Side-chain replacements in a nanobody directed at a Bacillota anti-sigma factor antagonist

The binder covers a mostly helical surface of an anti-sigma factor antagonist from Bacillota, where nonpolar side chains and glycines are bordered by arginine and lysine. The binder is a nanobody (VHH), numbered sequentially along its chain rather than by an antibody convention. All structures are modelled, and the effect of each replacement is deduced from a computed assessment of the interface, not from measurement.

Target sequence: MPLTVKKQGEKLVASIRGDIDHHSALALRNAIDEAISRFRSKTLVLDFSEVTFMDSSGVGLVLGRYRNICAYGGELELRGLSLRHMKIMKLSGIEKIAKIKGGEENVKAAK

Starting nanobody: QVQLQESGGGLVQAGGSLRLSCAASGNIDSLSLMGWYRQAPGKEREFVAAILRAGYTDYADSVKGRFTISRDNAKNTVYLQMNSLKPEDTAVYYCASILSNYWGQGTQVTVSS

Computed backbone of the complex, before any changes:
């Protein structure tokens, strides 16, 4: 499965690998939503570090997950976006609904 | 401050169509994610559809393929085209500014069998 989901404290981290397109987006959505329903974590993290290709289905995936976690009062964070993928997310308006980070603890590691 | 005014509700026979409109005002950030929710008598309010300013959409599974959300950013208006209506679509439909948690007054849609 091109998806790994781990609970890390108050965060649920979904690490996506490979392509995000119309073919893969449905399975990714279903697996992530199942994990959200099970754990109801305060923060959902979508990690794009190993995503090789992403079309507009990636924006829809993020939007749908935001809407799902907002039902529980949760927050959405995106990590590991390439410069190209970050531009897509910003142009689509995703930065208004999710925190976009290059790595949450990079400040501490840079010491 | 966000202001939302729905219109276009009414009575329609099963299989028919209606188009809802939502005239919105507010700052650009408050109107970035707009949507429609509905509430049937005795039920909790449920999500129907959402749209980002850039045109990206999300739909509830129950309406996918039948309903289309759209927006005209020049007019600050959001639309919900509802086709192939079923009696179970009967509800008060609310326009929402999702990021600001603001709701319109609602417009009644009644689908008769």
């Amino acid at each position: 499965m091109p998806l790994t989901v781990k609970k890390q404290g108050e965060k649920l981290v979904a690490s996506i690998r490979g392509d995000i397109d119309h073919h893969s987006a449905l399975a990714l959505r279903n697996a992530i939503d199942e994990a959200i329903s099970r754990f109801r974590s305060k923060t959902l993290v979508l990690d794009f570090s190993e995503v090789t290709f992403m079309d507009s289905s990636g924006v829809g995936l993020v939007l749908g997950r935001y809407r799902n976690i907002c039902a529980y009062g949760g927050e959405l964070e995106l990590r590991g976006l390439s410069l190209r993928h970050m531009k897509i997310m910003k142009l689509s308006g995703i930065e208004k609904i999710a925190k976009i980070k290059g790595g949450e603890e990079n400040v501490k590691a840079a010491k | 401050q966000v202001q939302l005014q729905e219109s276009g509700g009414g009575l329609v026979q099963a299989g028919g169509s209606l188009r809802l409109s939502c005239a919105a005002s507010g700052n650009i950030d408050s109107l970035s994610l707009m949507g429609w929710y509905r509430q049937a008598p005795g039920k909790e309010r449920e999500f129907v559809a959402a749209i980002l300013r850039a045109g990206y959409t999300d739909y509830a599974d129950s309406v996918k393929g039948r309903f289309t959300i759209s927006r005209d950013n020049a007019k600050n208006t959001v639309y919900l085209q509802m086709n192939s209506l079923k009696p179970e679509d009967t509800a008060v439909y609310y326009c929402a500014s999702i990021l600001s948690n603001y709701w319109g007054q609602g417009t009644q849609v009644t689908v008769s069998s």

In the starting model, the binder's Leu33 (CDR1), Leu52 and Asp58 (both CDR2) gather around target Leu63. Binder Leu33 also meets target Tyr66, as does Leu99 of CDR3, while framework Phe47 rests on target Arg67. The binder's Asp29, Asp58 and Asp61 form salt bridges with the target's Lys96, Arg67 and Arg29, respectively.

Step 1. T57Y, in CDR2, leaves predicted binding essentially unchanged. The binder's Thr57 only grazes target Leu63, and Tyr57 makes similarly light contact with Leu63 and Gly60. The position seems to have room for an aromatic ring but little for it to lie against. Thr57 stays.

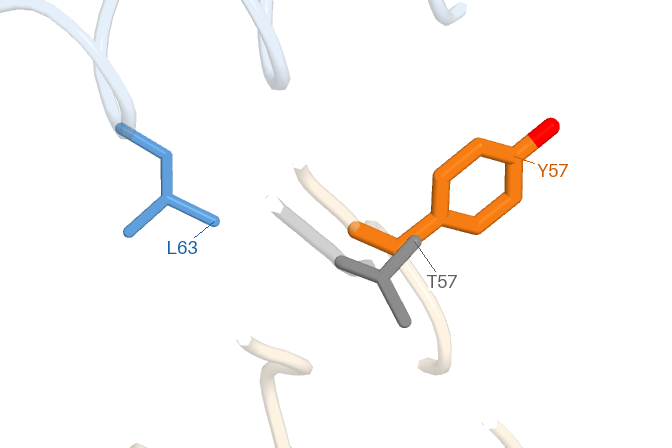
T57Y beside target Leu63, with the old side chain in gray, the new one in orange and target residues in blue, as in all the close-ups. In every panel, a dashed line is a polar contact in that particular model; the text goes by what most predictions agree on, which may be fewer bonds.

Step 2. With Y56F, also in CDR2, the design scores level with the best design so far. Both rings lie against the target's Ser56, Val59 and Ser92. Since the two residues differ only by a hydroxyl, that group probably contributes little, and the replacement is not kept.

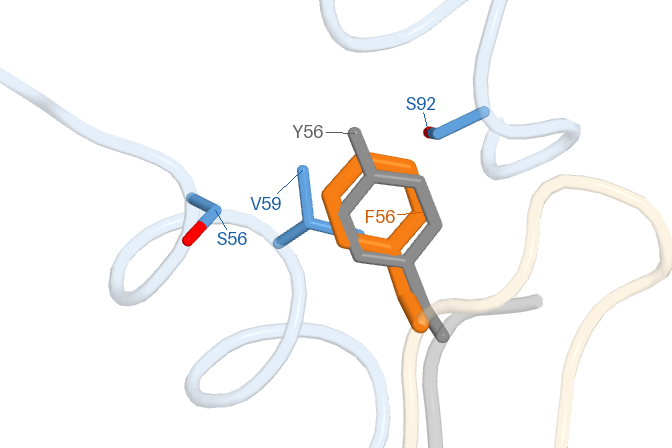
Y56F with target Ser56, Val59 and Ser92.

Step 3. D58T is expected to hurt binding. The binder's Asp58, in CDR2, rests against target Leu63 and pairs its carboxylate with Arg67. Threonine is neutral and cannot make that salt bridge, which may account for the decline, although the variant has no reliable placement on the target from which to read new contacts. Asp58 is retained.

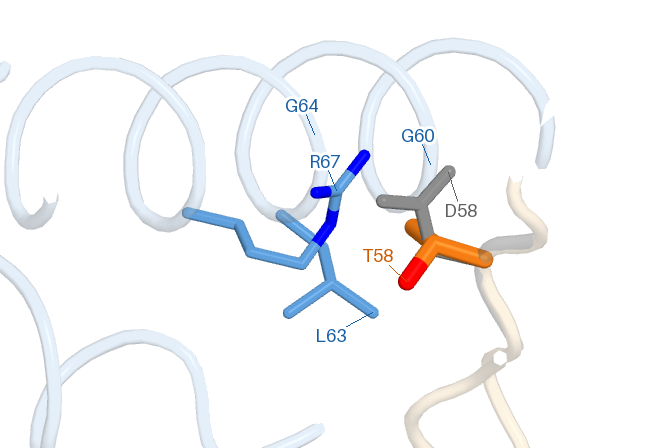
D58T overlaid on the earlier design's pose, with target Gly60, Leu63, Gly64 and Arg67.

Step 4. After L52N, in CDR2, predicted binding is much weaker. The binder's Leu52 makes a nonpolar contact with target Leu63, whereas the asparagine variant settles into no dependable arrangement. An amide of similar size would give up water on burial and find no hydrogen-bonding partner in a leucine side chain, a plausible reason for the loss. Leu52 remains.

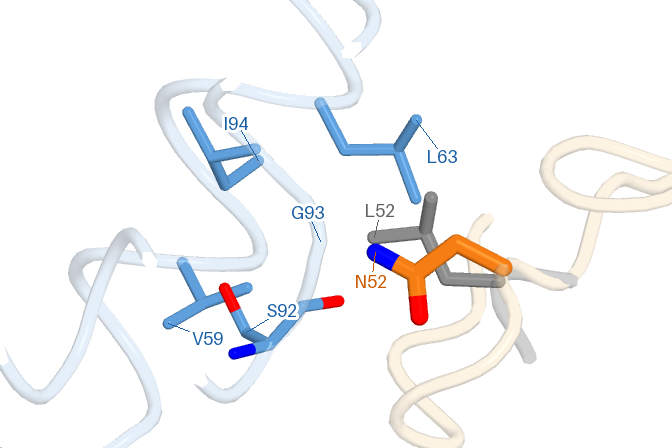
L52N superposed on the earlier design's pose, with target Val59, Leu63, Ser92, Gly93 and Ile94.

Step 5. The D58E variant is predicted to bind worse and is set aside. Glutamate keeps the negative charge that binder Asp58 presents to target Arg67, but carries it one methylene further out. The modelled complex is too uncertain to show where it goes. The result suggests that charge alone is insufficient and that the reach of the side chain also matters.

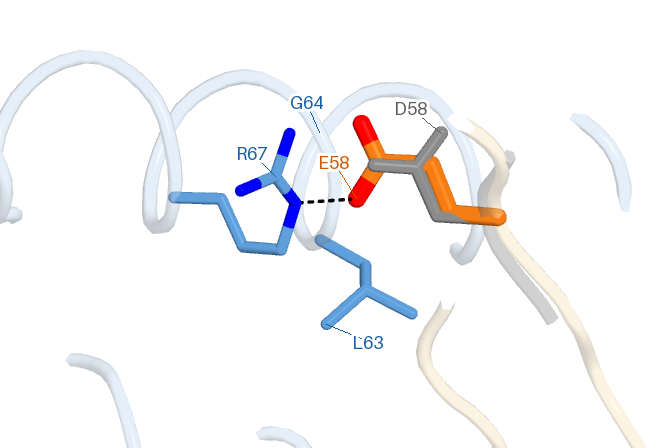
D58E near target Leu63, Gly64 and Arg67.

Step 6. D58I scores far below the best design so far. Isoleucine might in principle suit target Leu63, but it removes the binder's charged partner for Arg67 and adds a branched, bulky group. No trustworthy binding geometry emerges. Extra nonpolar surface apparently cannot substitute for the aspartate, which stays.

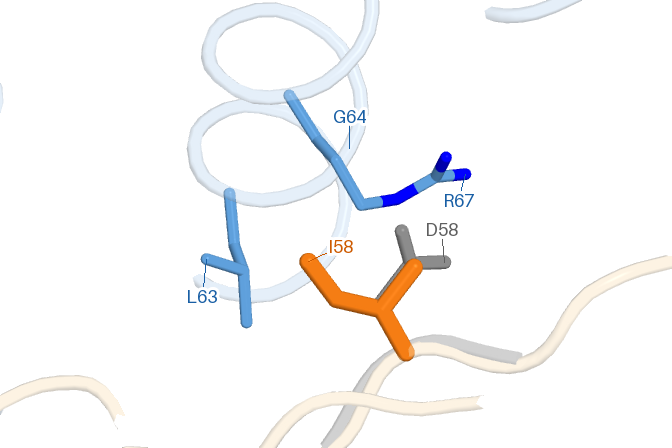
D58I laid onto the earlier design's pose, with target Leu63, Gly64 and Arg67.

Step 7. Y56G makes predicted binding much stronger. The ring that lay on the target's Ser56, Val59 and Ser92 is gone, and binder Gly56 instead forms a backbone-to-backbone hydrogen bond with Ser92. Elsewhere, binder Leu52 gains contact with target Gly93 and Ile94, and binder Ser32 with target Lys96. The likely explanation is that the ring held CDR2 away from the surface, and that a small, flexible glycine lets the loop seat more closely. This variant becomes the best design so far.

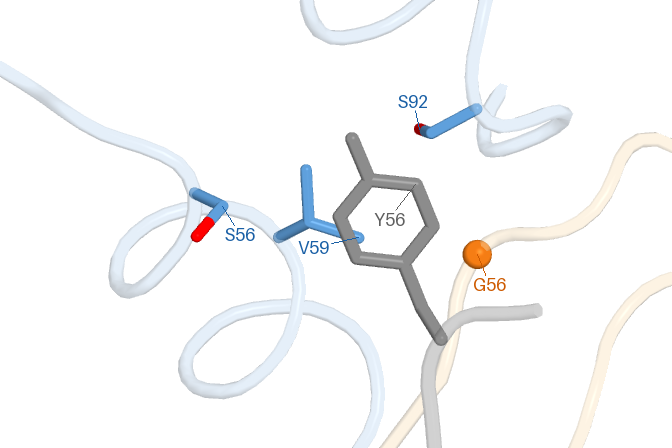
Y56G with target Ser56, Val59 and Ser92.

Step 8. L99S, in CDR3, makes no appreciable difference to predicted binding. The binder's Leu99 lies against target Tyr66 and Ile97, while serine merely brushes Tyr66. The contact between binder Ser32 and target Lys96 also disappears. That these losses cost so little suggests that Leu99 is not a main anchor. With nothing gained, leucine is carried forward.

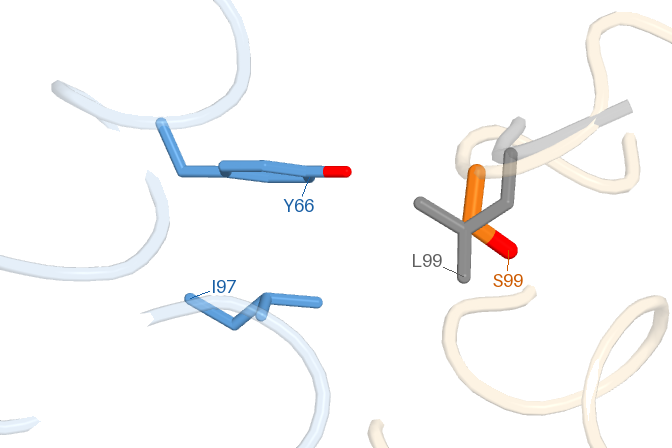
L99S with target Tyr66 and Ile97.

Step 9. For G56L, predicted binding is far weaker than for the best design so far. Binder Gly56 hydrogen-bonds through its backbone to target Ser92, but the leucine variant cannot be positioned with confidence. Like tyrosine and phenylalanine, leucine probably takes up space that the loop needs for a close approach. Gly56 is kept.

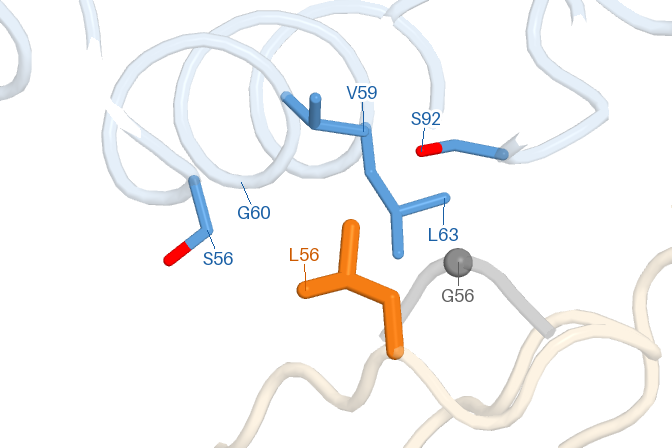
G56L among target Ser56, Val59, Gly60, Leu63 and Ser92.

Step 10. D58K is expected to hurt binding severely and is discarded. In the best design so far, binder Asp58 sits against target Gly60 and Leu63 while pairing with Arg67. Lysine would exchange that attraction for repulsion and bring a much longer chain. This remains an inference, as the variant's orientation on the target is unresolved.

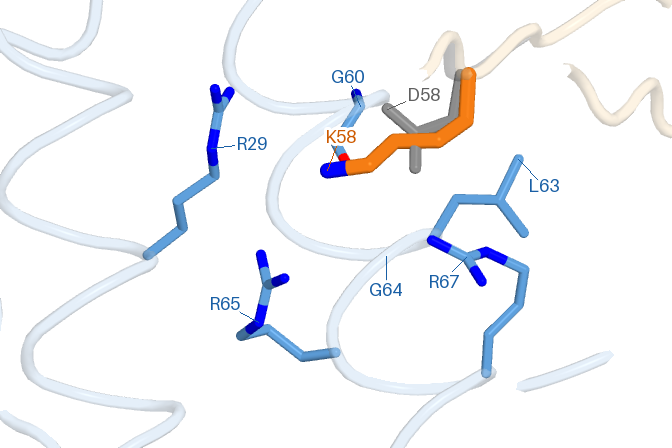
D58K overlaid on the earlier design's pose, with target Arg29, Gly60, Leu63, Gly64, Arg65 and Arg67.

Step 11. The T57I variant scores above the best design so far and takes its place. Binder residue 57 only skims target Val59, Gly60 and Leu63, whether it is threonine or isoleucine, and the new contact is elsewhere, between binder Leu99 and target Lys96. The local contacts therefore do not explain the gain. Isoleucine keeps threonine's beta branching while dropping its hydroxyl, which may suit these nonpolar neighbours in a way that tyrosine, tried before Y56G, did not.

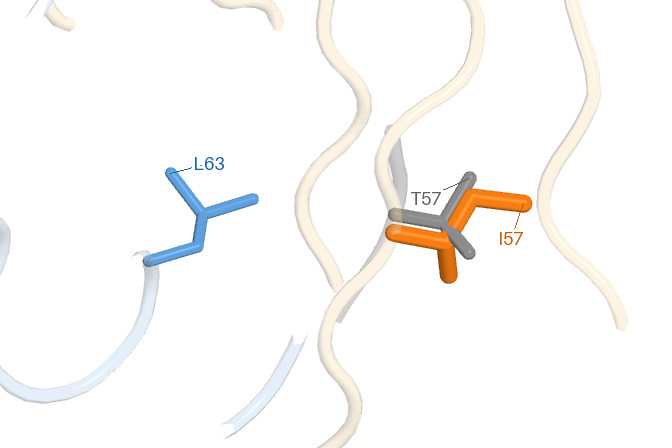
T57I beside target Leu63.

Step 12. With D58S, the nanobody is predicted to bind much worse. Serine is small and polar but uncharged, so it cannot reproduce the salt bridge from binder Asp58 to target Arg67, and it offers less surface to Gly60 and Leu63. The variant yields no reliable complex. Excess bulk is thus unlikely to be the sole problem with replacements here, and Asp58 again stays.

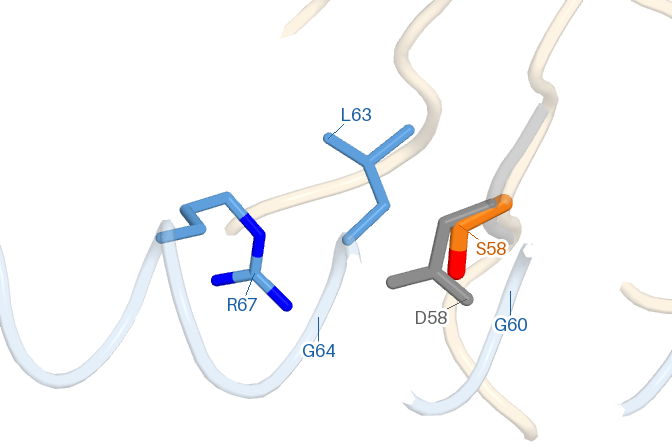
D58S superposed on the earlier design's pose, with target Gly60, Leu63, Gly64 and Arg67.

Step 13. G55P, in CDR2, scores far below the best design so far. The binder's Gly55 has only marginal contact with target Ser92, and the proline variant's placement is uncertain. Glycine can adopt backbone angles closed to other residues, especially proline, so the replacement may distort the loop just before the hydrogen bond made by binder Gly56. It is not adopted.

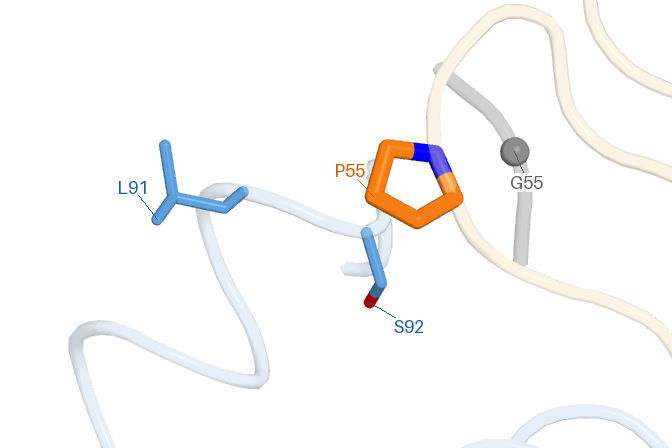
G55P laid onto the earlier design's pose, with target Leu91 and Ser92.

Step 14. S32I, in CDR1, is expected to help binding. Serine and isoleucine both contact target Lys96, but isoleucine offers more nonpolar surface to the hydrocarbon stem of the lysine, which could explain the improvement. Binder Leu99 shifts from target Lys96 to Ile97, and binder Asp29 loses its salt bridge with Lys96, so that ion pair appears dispensable. Ile32 enters the best design so far.

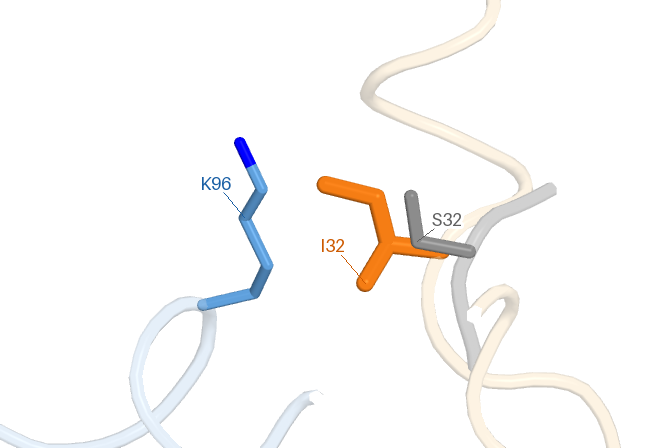
S32I with target Lys96.

Step 15. Predicted binding is much weaker with G55V. Where binder Gly55 lightly touches target Ser92, valine lies against the target's Ser56 and Val59, and the interface rearranges. Binder Asp29 regains its salt bridge with Lys96, Leu52 meets Ser92, and binder Arg53 hydrogen-bonds to the backbone of target Leu91. However, binder Leu33 leaves Tyr66, Leu52 leaves Leu63, and the backbone bond from Gly56 to Ser92 is lost. The new contacts seem a poor exchange for these, and, as with proline, the loop probably cannot keep its fit without glycine. Gly55 is retained.

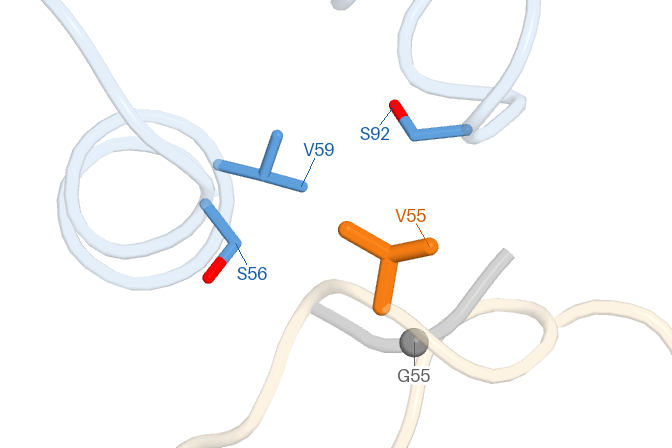
G55V with target Ser56, Val59 and Ser92, the old binder laid onto the new pose.

Step 16. The L52F variant is predicted to bind far worse and is not kept. Binder Leu52 now nestles against target Leu63, Gly93 and Ile94, whereas the phenylalanine variant has no well-defined position. The larger, rigid ring may not fit this space. Together with the asparagine result, this suggests that both nonpolar character and shape matter.

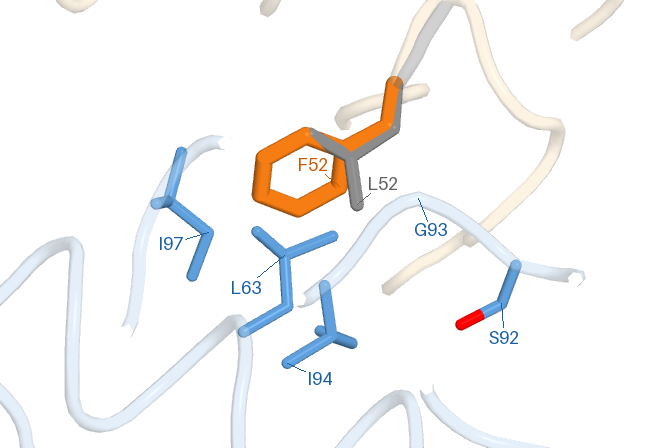
L52F overlaid on the earlier design's pose, with target Leu63, Ser92, Gly93, Ile94 and Ile97.

The best design overall is the one from step 14, carrying S32I, Y56G and T57I. Its predicted binding is much stronger than that of the starting nanobody, and its interface is modelled with confidence.

Final nanobody: QVQLQESGGGLVQAGGSLRLSCAASGNIDSLILMGWYRQAPGKEREFVAAILRAGGIDYADSVKGRFTISRDNAKNTVYLQMNSLKPEDTAVYYCASILSNYWGQGTQVTVSS

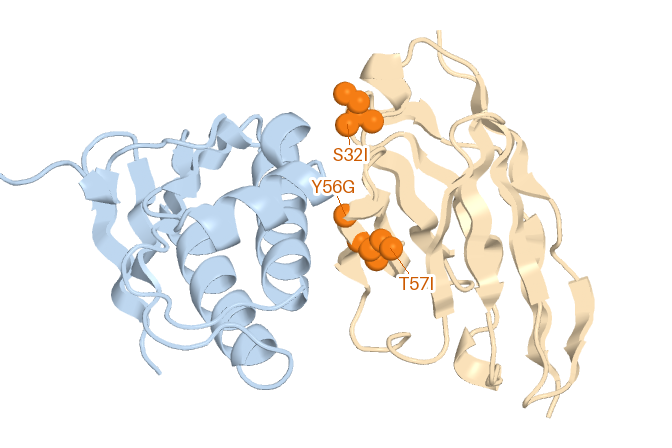
The whole final complex, with the target in pale blue, the binder in pale orange and the side chains that differ from the start as orange spheres.

The predictions favor a binder whose CDR2 lies close against this target. They call for leucine at binder position 52, against target Leu63, Gly93 and Ile94, and aspartate at 58, facing target Arg67. Glycine is preferred at both 55 and 56, the latter bonding through its backbone to target Ser92. Isoleucine is favored at 32, against target Lys96, and, for less evident reasons, at 57. Binder Leu33 on Leu63 and Tyr66, Phe47 and Ile98 on Arg67, and Asp61 paired with Arg29 also belong to the modelled interface, but their importance is untested, as is the cost of binder Lys64 lying near the like-charged Arg29. Binder position 99 tolerates serine as well as leucine. The changes to avoid, on these predictions, are a polar amide or an aromatic ring at 52, proline or valine at 55, a bulky side chain at 56, and removal, reversal or lengthening of the acidic group at 58.